# Side-chain swaps in a minibinder against a NUDIX domain-containing protein

Target, a NUDIX domain-containing protein: MKYSRGLVKKEREQIFKLFMQNTKLKFNEIEKALKIRSNMVSYHLEQMQKEGLIEKKDDYYYLTKEAEKYLPILPHVIGEGLSPLPVVLVAVINDGKILLMKRNRRPYKDYWSMIGGKMLLEESFGQASKRIVEKKAKLNAEFVSINSVLHERVEGDEMVKHSFILFFTKMKTEKTEFRRSEYGDLRWFDLNEIDKLKIIPSDLWLIKNKLDSTIDVKEAYMKEKDGELNSFDVWK

Starting minibinder: SELRQTFLLIIILLVMKDFDEAKEAIDEARELIKTAPQPKRKQYTLQLLEIAYAVEETEANGGKAEDGGNFGFYMR

Here is the predicted structure of the unmutated complex.
């Protein structure tokens, strides 16, 4: 069925927004939120299931794993504005050599860079660094330190296009064997040769200036129940 | 706003892998941006460019997306 473009956008938008706030929803919860006839709710849910957006299990509706891939970017794309993106950059070191990756996708395709990625909700910096390196290089390395933070704004066309908060971390490894990466070409470089590479300038600056630095970063837990803050504990 | 709803629609069409409809919605969003206030017009143009790159990358990659939906800024 083809609704007017406005109607189809509205109902699908509303349902998708519900899943931004809820891992699972019952039919009556969706119906209450949409405030339209039950047969119209059923129609949209059936269409979205056929199209691979949602799935139903045990009276609950869920986003599919494919649709979930887009949840992290929604606040940055459809919110009030782009926020700085936290990125963990990892210097993996062995005997005066650093592991770099020649990127095979945007941003900065064909530049050499450190291996990097995003922290998951529950992770410490050490856990994130280890997971990112294992995922992208199939390499198990030991976490050493948190070295620096660099807030990088990327300008173009008289405006800030991107903003990164780069958490520069260091890991070491005794084993230099890595497997082929789908994220790019991996290679070990002597630290004295990297300034001749087509390397992301902020990565180069961090390696040259901060590889032997450390900063004090604490990790803490705050316990909350029903909007009340119960405890605050610093554990690192 | 109608523009933000159109941005979300494009993302939904990406998930559905309906790239022809996604491209039509991008064209609609481009027209809507022309009527936006000058300070926000540049911001909306940047947001639309990122969406358009993600659509193009996803279609070129056989419909496959990484976590973050092939948005370049998320892949840093």
């Amino acid at each position: 069925m083809k609704y007017s473009r406005g109607l189809v956008k509205k109902e699908r938008e509303q349902i998708f927004k519900l899943f931004m706030q809820n891992t699972k929803l019952k039919f009556n919860e969706i119906e209450k939120a949409l405030k339209i006839r039950s047969n119209m709710v059923s129609y949209h849910l059936e269409q979205m299931q056929k199209e691979g957006l949602i799935e139903k299990k045990d009276d609950y509706y869920y986003l599919t794993k494919e649709a979930e891939k887009y949840l992290p970017i929604l606040p940055h794309v459809i919110g009030e504005g782009l926020s700085p993106l936290p990125v963990v950059l990892v210097a993996v070191i062995n005997d005066g050599k650093i592991l770099l990756m020649k990127r095979n996708r945007r941003p900065y395709k064909d530049y050499w860079s450190m291996i990097g990625g995003k922290m998951l909700l529950e992770e410490s910096f050490g856990q994130a660094s280890k997971r990112i390196v294992e995922k992208k290089a199939k390499l198990n390395a030991e976490f050493v330190s948190i070295n620096s933070v660099l807030h990088e704004r990327v300008e173009g066309d008289e405006m800030v296009k991107h903003s990164f908060i780069l958490f520069f971390t260091k890991m070491k490894t005794e084993k230099t064997e890595f497997r082929r990466s789908e994220y790019g070409d991996l290679r070990w470089f002597d630290l004295n040769e990297i300034d001749k590479l087509k390397i992301i300038p902020s990565d180069l600056w961090l390696i040259k200036n901060k590889l032997d630095s450390t900063i004090d970063v604490k990790e803490a837990y705050m316990k909350e129940k029903d909007g009340e803050l119960n405890s605050f504990d610093v554990w690192k | 706003s109608e523009l933000r709803q159109t941005f979300l629609l494009i993302i939904i069409l990406l998930v559905m892998k309906d790239f022809d409809e996604a491209k039509e919605a991008i064209d609609e969003a481009r027209e809507l941006i022309k009527t936006a206030p000058q300070p926000k017009r540049k911001q909306y143009t940047l947001q639309l460019l990122e969406i358009a790159y993600a659509v193009e990358e996803t279609e070129a990659n056989g419909g496959k997306a990484e976590d973050g939906g092939n948005f370049g800024f998320y892949m840093r």

All structures and binding outcomes here were computed predictions, and none came from an assay.

## Trial 1: Met75→Asn

Met75, in the binder's C-terminal loop, made a backbone hydrogen bond to the target's Arg103. Met75→Asn was predicted to be neutral for binding, and the starting design remained the running best. Asn75 kept the bond, while the binder's Phe73 picked up target His162 and Phe164. The contact ran through the main chain, which probably explained why these two side chains served about equally well.

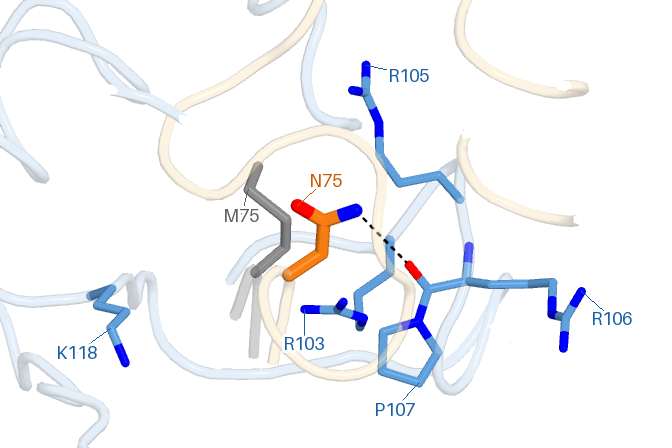
Met75→Asn near target Arg103 and Lys118, with the old side chain gray, the new one orange and target residues blue. Throughout, dashed lines are the polar contacts of just the one model drawn; some don't hold up in repeat predictions, and the text doesn't count them.

## Trial 2: Leu14→Val and Arg76→Phe

Leu14, in the binder's first helix, lay against target Tyr70. The terminal Arg76 nestled among target Val87, Tyr108, Phe164 and Ile200, with a hydrogen bond to Ser202 and a salt bridge to Asp203. The double variant lost much of its predicted affinity and was dropped. It could not be placed reliably on the target. Phenylalanine cannot reproduce arginine's polar contacts, and valine has less reach than leucine, so either swap could have been responsible.

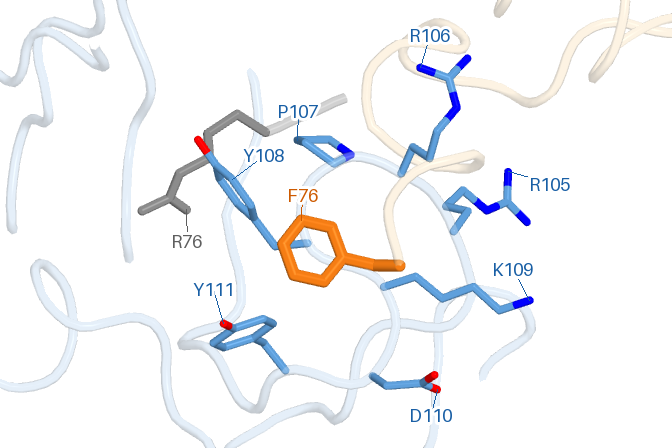
Arg76→Phe, superimposed on the earlier design's pose, near target Arg105, Pro107 and Tyr108.

## Trial 3: Gly72→Ala

The binder's loop residue Gly72 only grazed target Arg106 and Pro107. The Gly72→Ala change did not appreciably alter predicted affinity and was not kept. Alanine brushed the same two residues, and binder Gln47 lost touch with target Leu82. There seemed to be room for a methyl group, but little for it to grip.

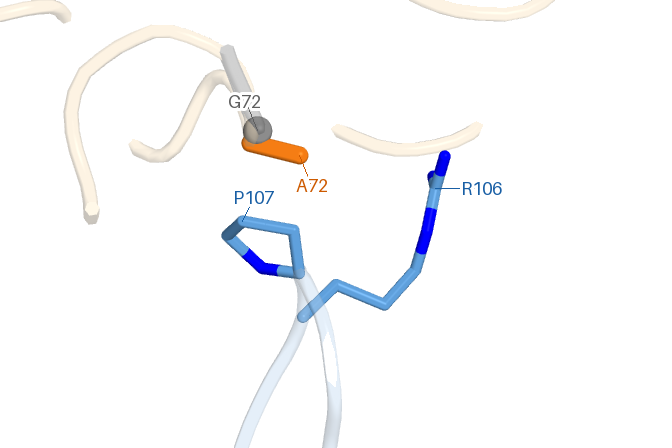
Gly72→Ala beside target Arg106 and Pro107.

## Trial 4: Tyr74→Leu

Tyr74, in the same binder loop, rested on target Pro72, Ile73, Leu85 and Lys118, and its backbone hydrogen-bonded to that lysine. For Tyr74→Leu, predicted binding was lower, so the tyrosine stayed. Leucine held on to Ile73 and Leu85 but gave up Pro72 and both interactions with Lys118. The broad ring apparently spanned a surface that a smaller aliphatic side chain could only partly cover.

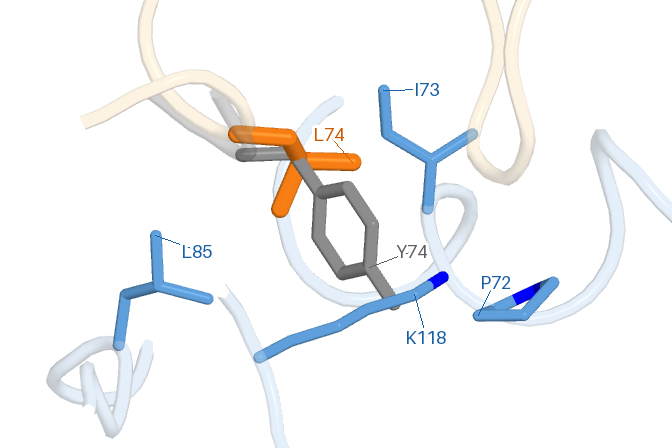
Tyr74→Leu among target Pro72, Ile73, Leu85 and Lys118.

## Trial 5: Leu8→Val and Met75→Asn

Leu8, in the binder's first helix, touched target Glu13, Phe16 and Ile78, and Met75 made its backbone bond to target Arg103. Together the substitutions enhanced predicted affinity, and this variant became the running best.

Val8 retained Glu13 and Ile78 but not Phe16, and Asn75 preserved the backbone bond. Binder Phe7 and Leu46 gained contacts with target Ile78 and Met159, respectively. Since Met75→Asn alone had been neutral, Val8 was the likelier contributor, perhaps by letting the helix settle differently, though it was never tried alone.

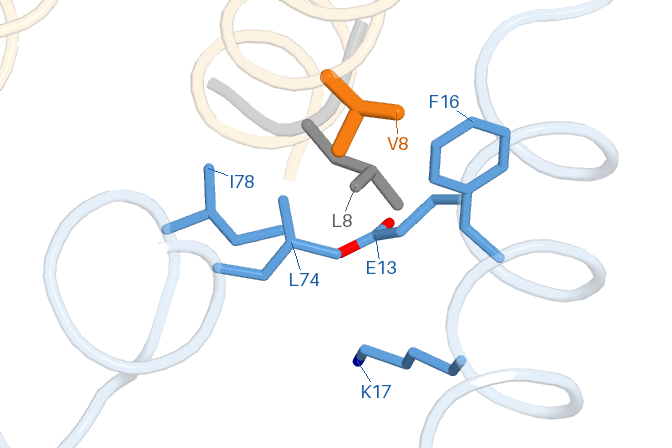
Leu8→Val near target Glu13, Phe16 and Ile78.

## Trial 6: Gln5→Phe and Gly69→Thr

The binder's Gln5, in the first helix, lay along target Lys9 and Lys10, while its loop residue Gly69 made a backbone-to-backbone hydrogen bond with target Lys69. When both swaps were introduced into the running best, predicted binding declined steeply, and they were discarded. No trustworthy complex emerged. Threonine may have denied the loop a conformation open to glycine, or phenylalanine may have suited the charged surface poorly.

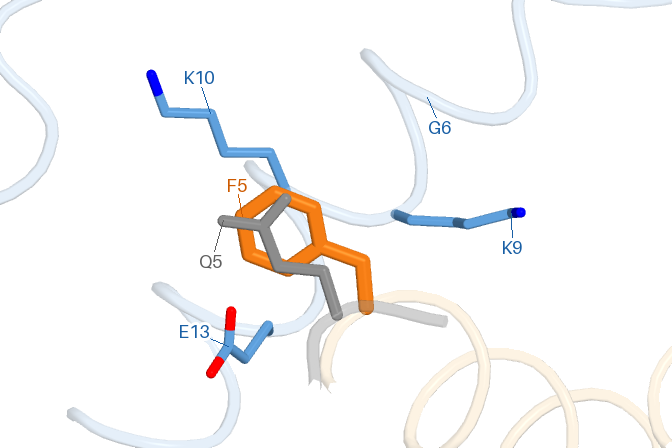
Gln5→Phe near target Lys9, Lys10 and Glu13.

## Trial 7: Glu24→Ile and Ala65→Leu

Glu24, in the binder's second helix, had no persistent partner on the target. Ala65, in the binder's loop, hydrogen-bonded through its backbone to target Lys69. The pair was predicted to be highly unfavorable for binding and was set aside. The binding mode became uncertain. Leucine might have crowded the loop against the target, although an effect of Ile24 on the binder's own fold could not be excluded.

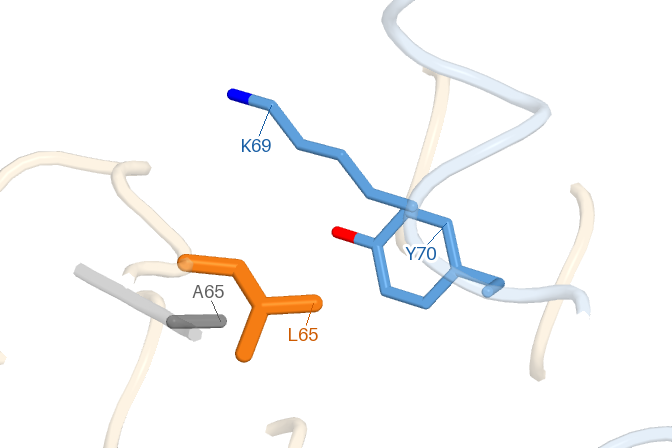
Ala65→Leu beside target Lys69 and Tyr70.

## Trial 8: Glu28→Gln and Leu46→Asp

Glu28, in the binder's second helix, formed a salt bridge with target Lys9. Leu46, in the third, leaned on target Met159 and Lys161. This variant lost a great deal of predicted affinity and went no further.

Gln28 scarcely reached Lys9, and Asp46 kept only Lys161. Binder Thr6 also lost its hydrogen bond to Lys9. Removing a complementary charge and putting a carboxylate beside a methionine were both plausible costs, but the trial could not separate them.

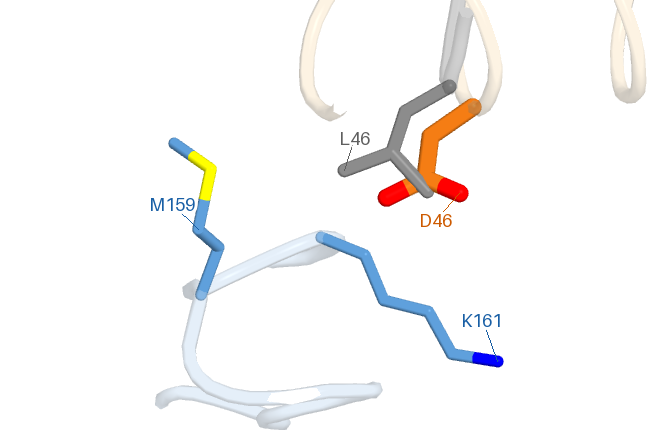
Leu46→Asp next to target Met159 and Lys161.

## Trial 9: Leu9→Arg

Leu9, in the binder's first helix, sat against the target's Lys9. The Leu9→Arg change sharply decreased predicted affinity, so leucine was retained. Arginine made only glancing contact with Lys9 and Glu13 of the target, and binder Thr6 and Glu28 both lost their polar links to that lysine. A positive charge so close to it probably disrupted the surrounding network.

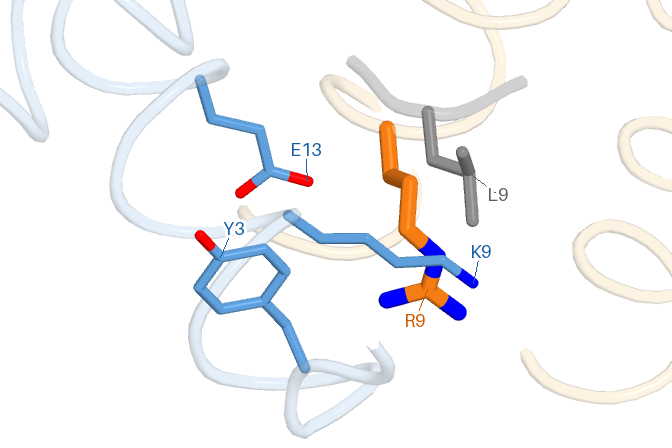
Leu9→Arg near target Tyr3, Lys9 and Glu13.

## Trial 10: Leu14→Met

The binder's Leu14 still rested on target Tyr70. For Leu14→Met, predicted binding was higher, and the variant became the running best, carrying Val8 and Asn75 with it.

Methionine kept the same partner. Binder Ala65 now also touched Tyr70, and binder Glu2 gained a salt bridge to target Lys9, although contacts between binder Val8 and target Ile78, and binder Ile11 and target Leu74, lapsed. The flexible, sulfur-bearing chain may have fitted the aromatic ring better, but the contacts alone did not establish that.

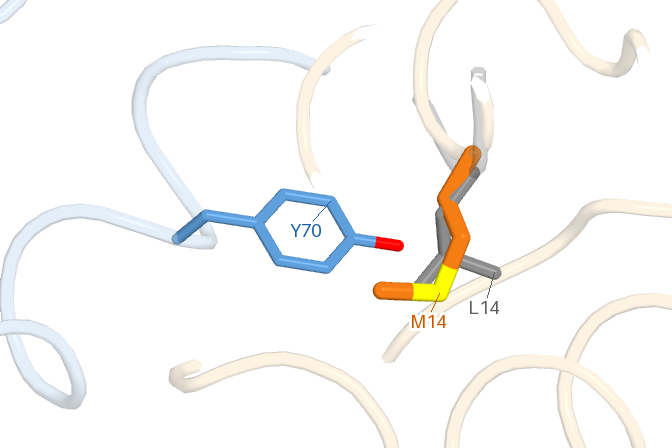
Leu14→Met against target Tyr70.

## Trial 11: Glu2→Ala and Ala65→Gln

Glu2, at the start of the binder's first helix, paired with target Lys9, and binder Ala65 touched target Tyr70 while bonding to Lys69. These substitutions greatly reduced predicted affinity and were not adopted. The variant had no well-defined position on the target. Alanine could not supply the salt bridge, and glutamine may have been too large at 65. Both enlargements of Ala65 had fared badly, but each came with a second swap.

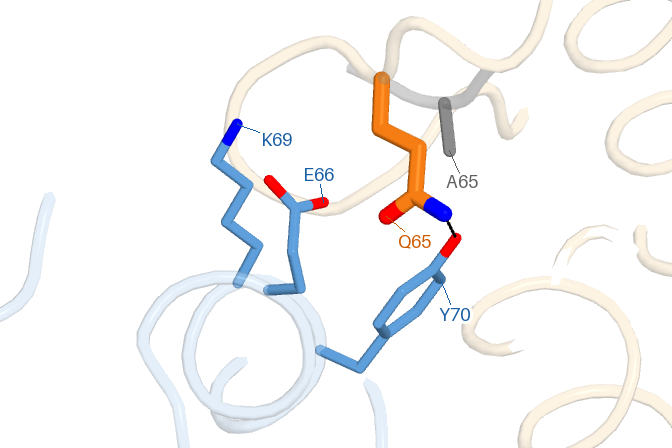
Ala65→Gln near target Glu66, Lys69 and Tyr70.

## Trial 12: Asn75→Val

The binder's Asn75 maintained the backbone hydrogen bond to target Arg103. When Asn75→Val was introduced into the running best, predicted binding fell markedly, and asparagine stayed. No dependable bound structure was obtained, so contacts offered no explanation. Unlike methionine and asparagine, valine branches at the β-carbon, which may have restricted the backbone or crowded the tail in its site.

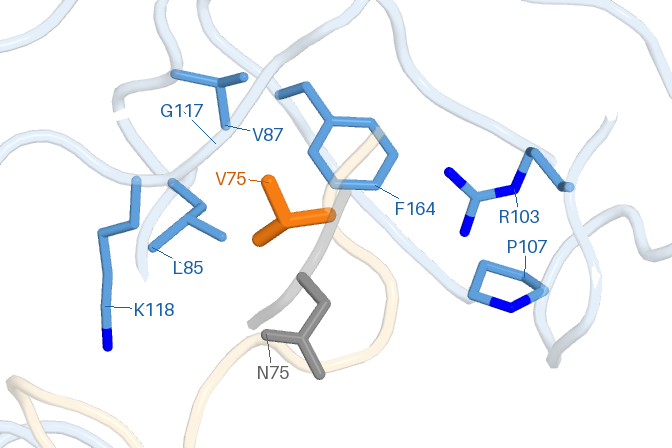
Asn75→Val near target Leu85, Val87, Arg103 and Lys118.

## Trial 13: Arg76→Glu

The binder's Arg76 now lay among target Val87, Leu89, Pro107, Tyr108, Phe164 and Ile200, still bonded to Ser202 and Asp203. Arg76→Glu was predicted to be strongly unfavorable for binding and was rejected. The complex could no longer be modelled with confidence. Glutamate would shorten the chain lining this pocket and bring a like charge toward Asp203. Together with the earlier phenylalanine variant, this suggested a need for both length and positive charge.

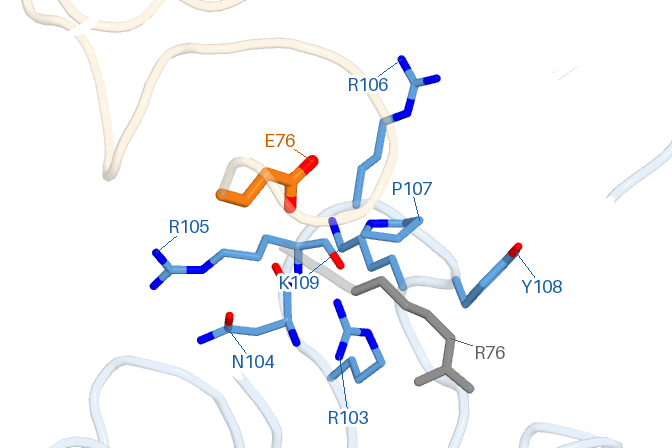
Arg76→Glu, superimposed on the earlier design's pose, near target Arg103, Pro107 and Tyr108.

## Trial 14: Leu9→Arg in the Met14 background

In the current running best, binder Leu9 touched target Tyr3 and Leu7 as well as Lys9. The Leu9→Arg variant again lost much of its predicted affinity and was dropped. Arginine made a salt bridge with target Glu13 but abandoned all of leucine's partners, and binder Glu2 lost its bridge to Lys9. The new ion pair apparently could not repay the lost nonpolar packing and the disturbance around that lysine.

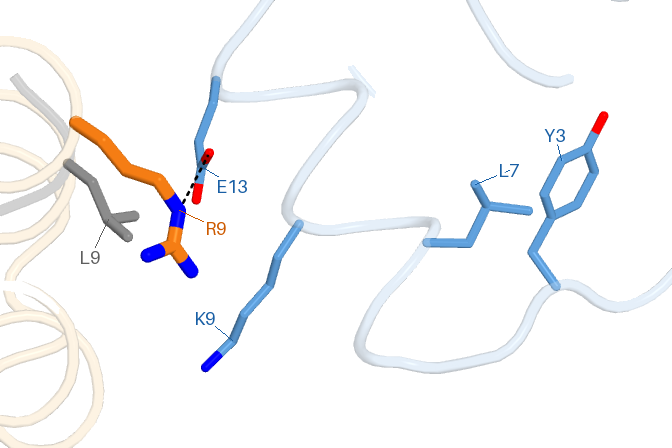
Leu9→Arg among target Tyr3, Leu7, Lys9 and Glu13.

## Trial 15: Gln47→Lys and Glu50→His

Both residues sat in the binder's third helix. Gln47 touched target Val77 and Leu82 and hydrogen-bonded to the Val77 backbone, while Glu50 lay against target His162 and hydrogen-bonded to it. The two changes substantially decreased predicted affinity, leaving the running best unchanged.

The binder shifted on the target. Lys47 bonded to the backbone of target Gly79, and His50 met target Leu82 and the Lys161 backbone. Binder Ala65 lost its bond to target Lys69. The replacement hydrogen bonds seemed to come at the expense of the original fit, though neither swap could be singled out.

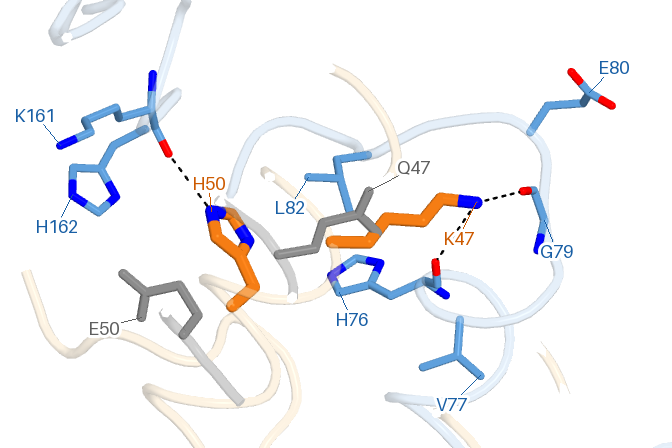
Gln47→Lys and Glu50→His near target Val77, Gly79, Leu82, Lys161 and His162.

## The resulting design

The best design overall came from trial 10 and carried Leu8→Val, Leu14→Met and Met75→Asn. Its interface was modelled with confidence, and its predicted binding was far better than that of the start.

Its sequence: SELRQTFVLIIILMVMKDFDEAKEAIDEARELIKTAPQPKRKQYTLQLLEIAYAVEETEANGGKAEDGGNFGFYNR

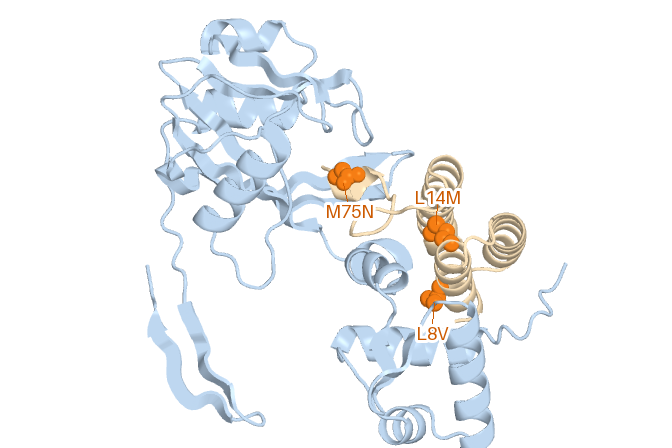
The final complex, with the target pale blue, the binder pale orange and side chains that differ from the start shown as orange spheres.

## What this target wants from a binder

The predictions favored a first helix with a nonpolar face: Val8 near target Phe16, Leu9 against target Tyr3, Leu7 and Lys9, and Met14 on target Tyr70. Binder Ile11, Ile12 and Val15 completed that face but were never varied. The target's Lys9 was partnered by binder Glu2 and Glu28, and arginine at neighboring binder position 9 was disfavored in both backgrounds.

In the binder's tail, the predictions favored a broad aromatic ring at 74, asparagine or methionine at 75, and a long cationic Arg76 reaching target Asp203. Leucine at 74, valine at 75 and an acid at 76 were swaps to avoid, whereas position 72 accepted glycine or alanine.

More tentatively, because the evidence came from paired swaps, they favored small residues at binder positions 65 and 69, beside target Lys69. The same caution applied to the binder's third helix, with nonpolar Leu46 on target Met159, and Gln47 and Glu50 hydrogen-bonded to the target's Val77 backbone and His162.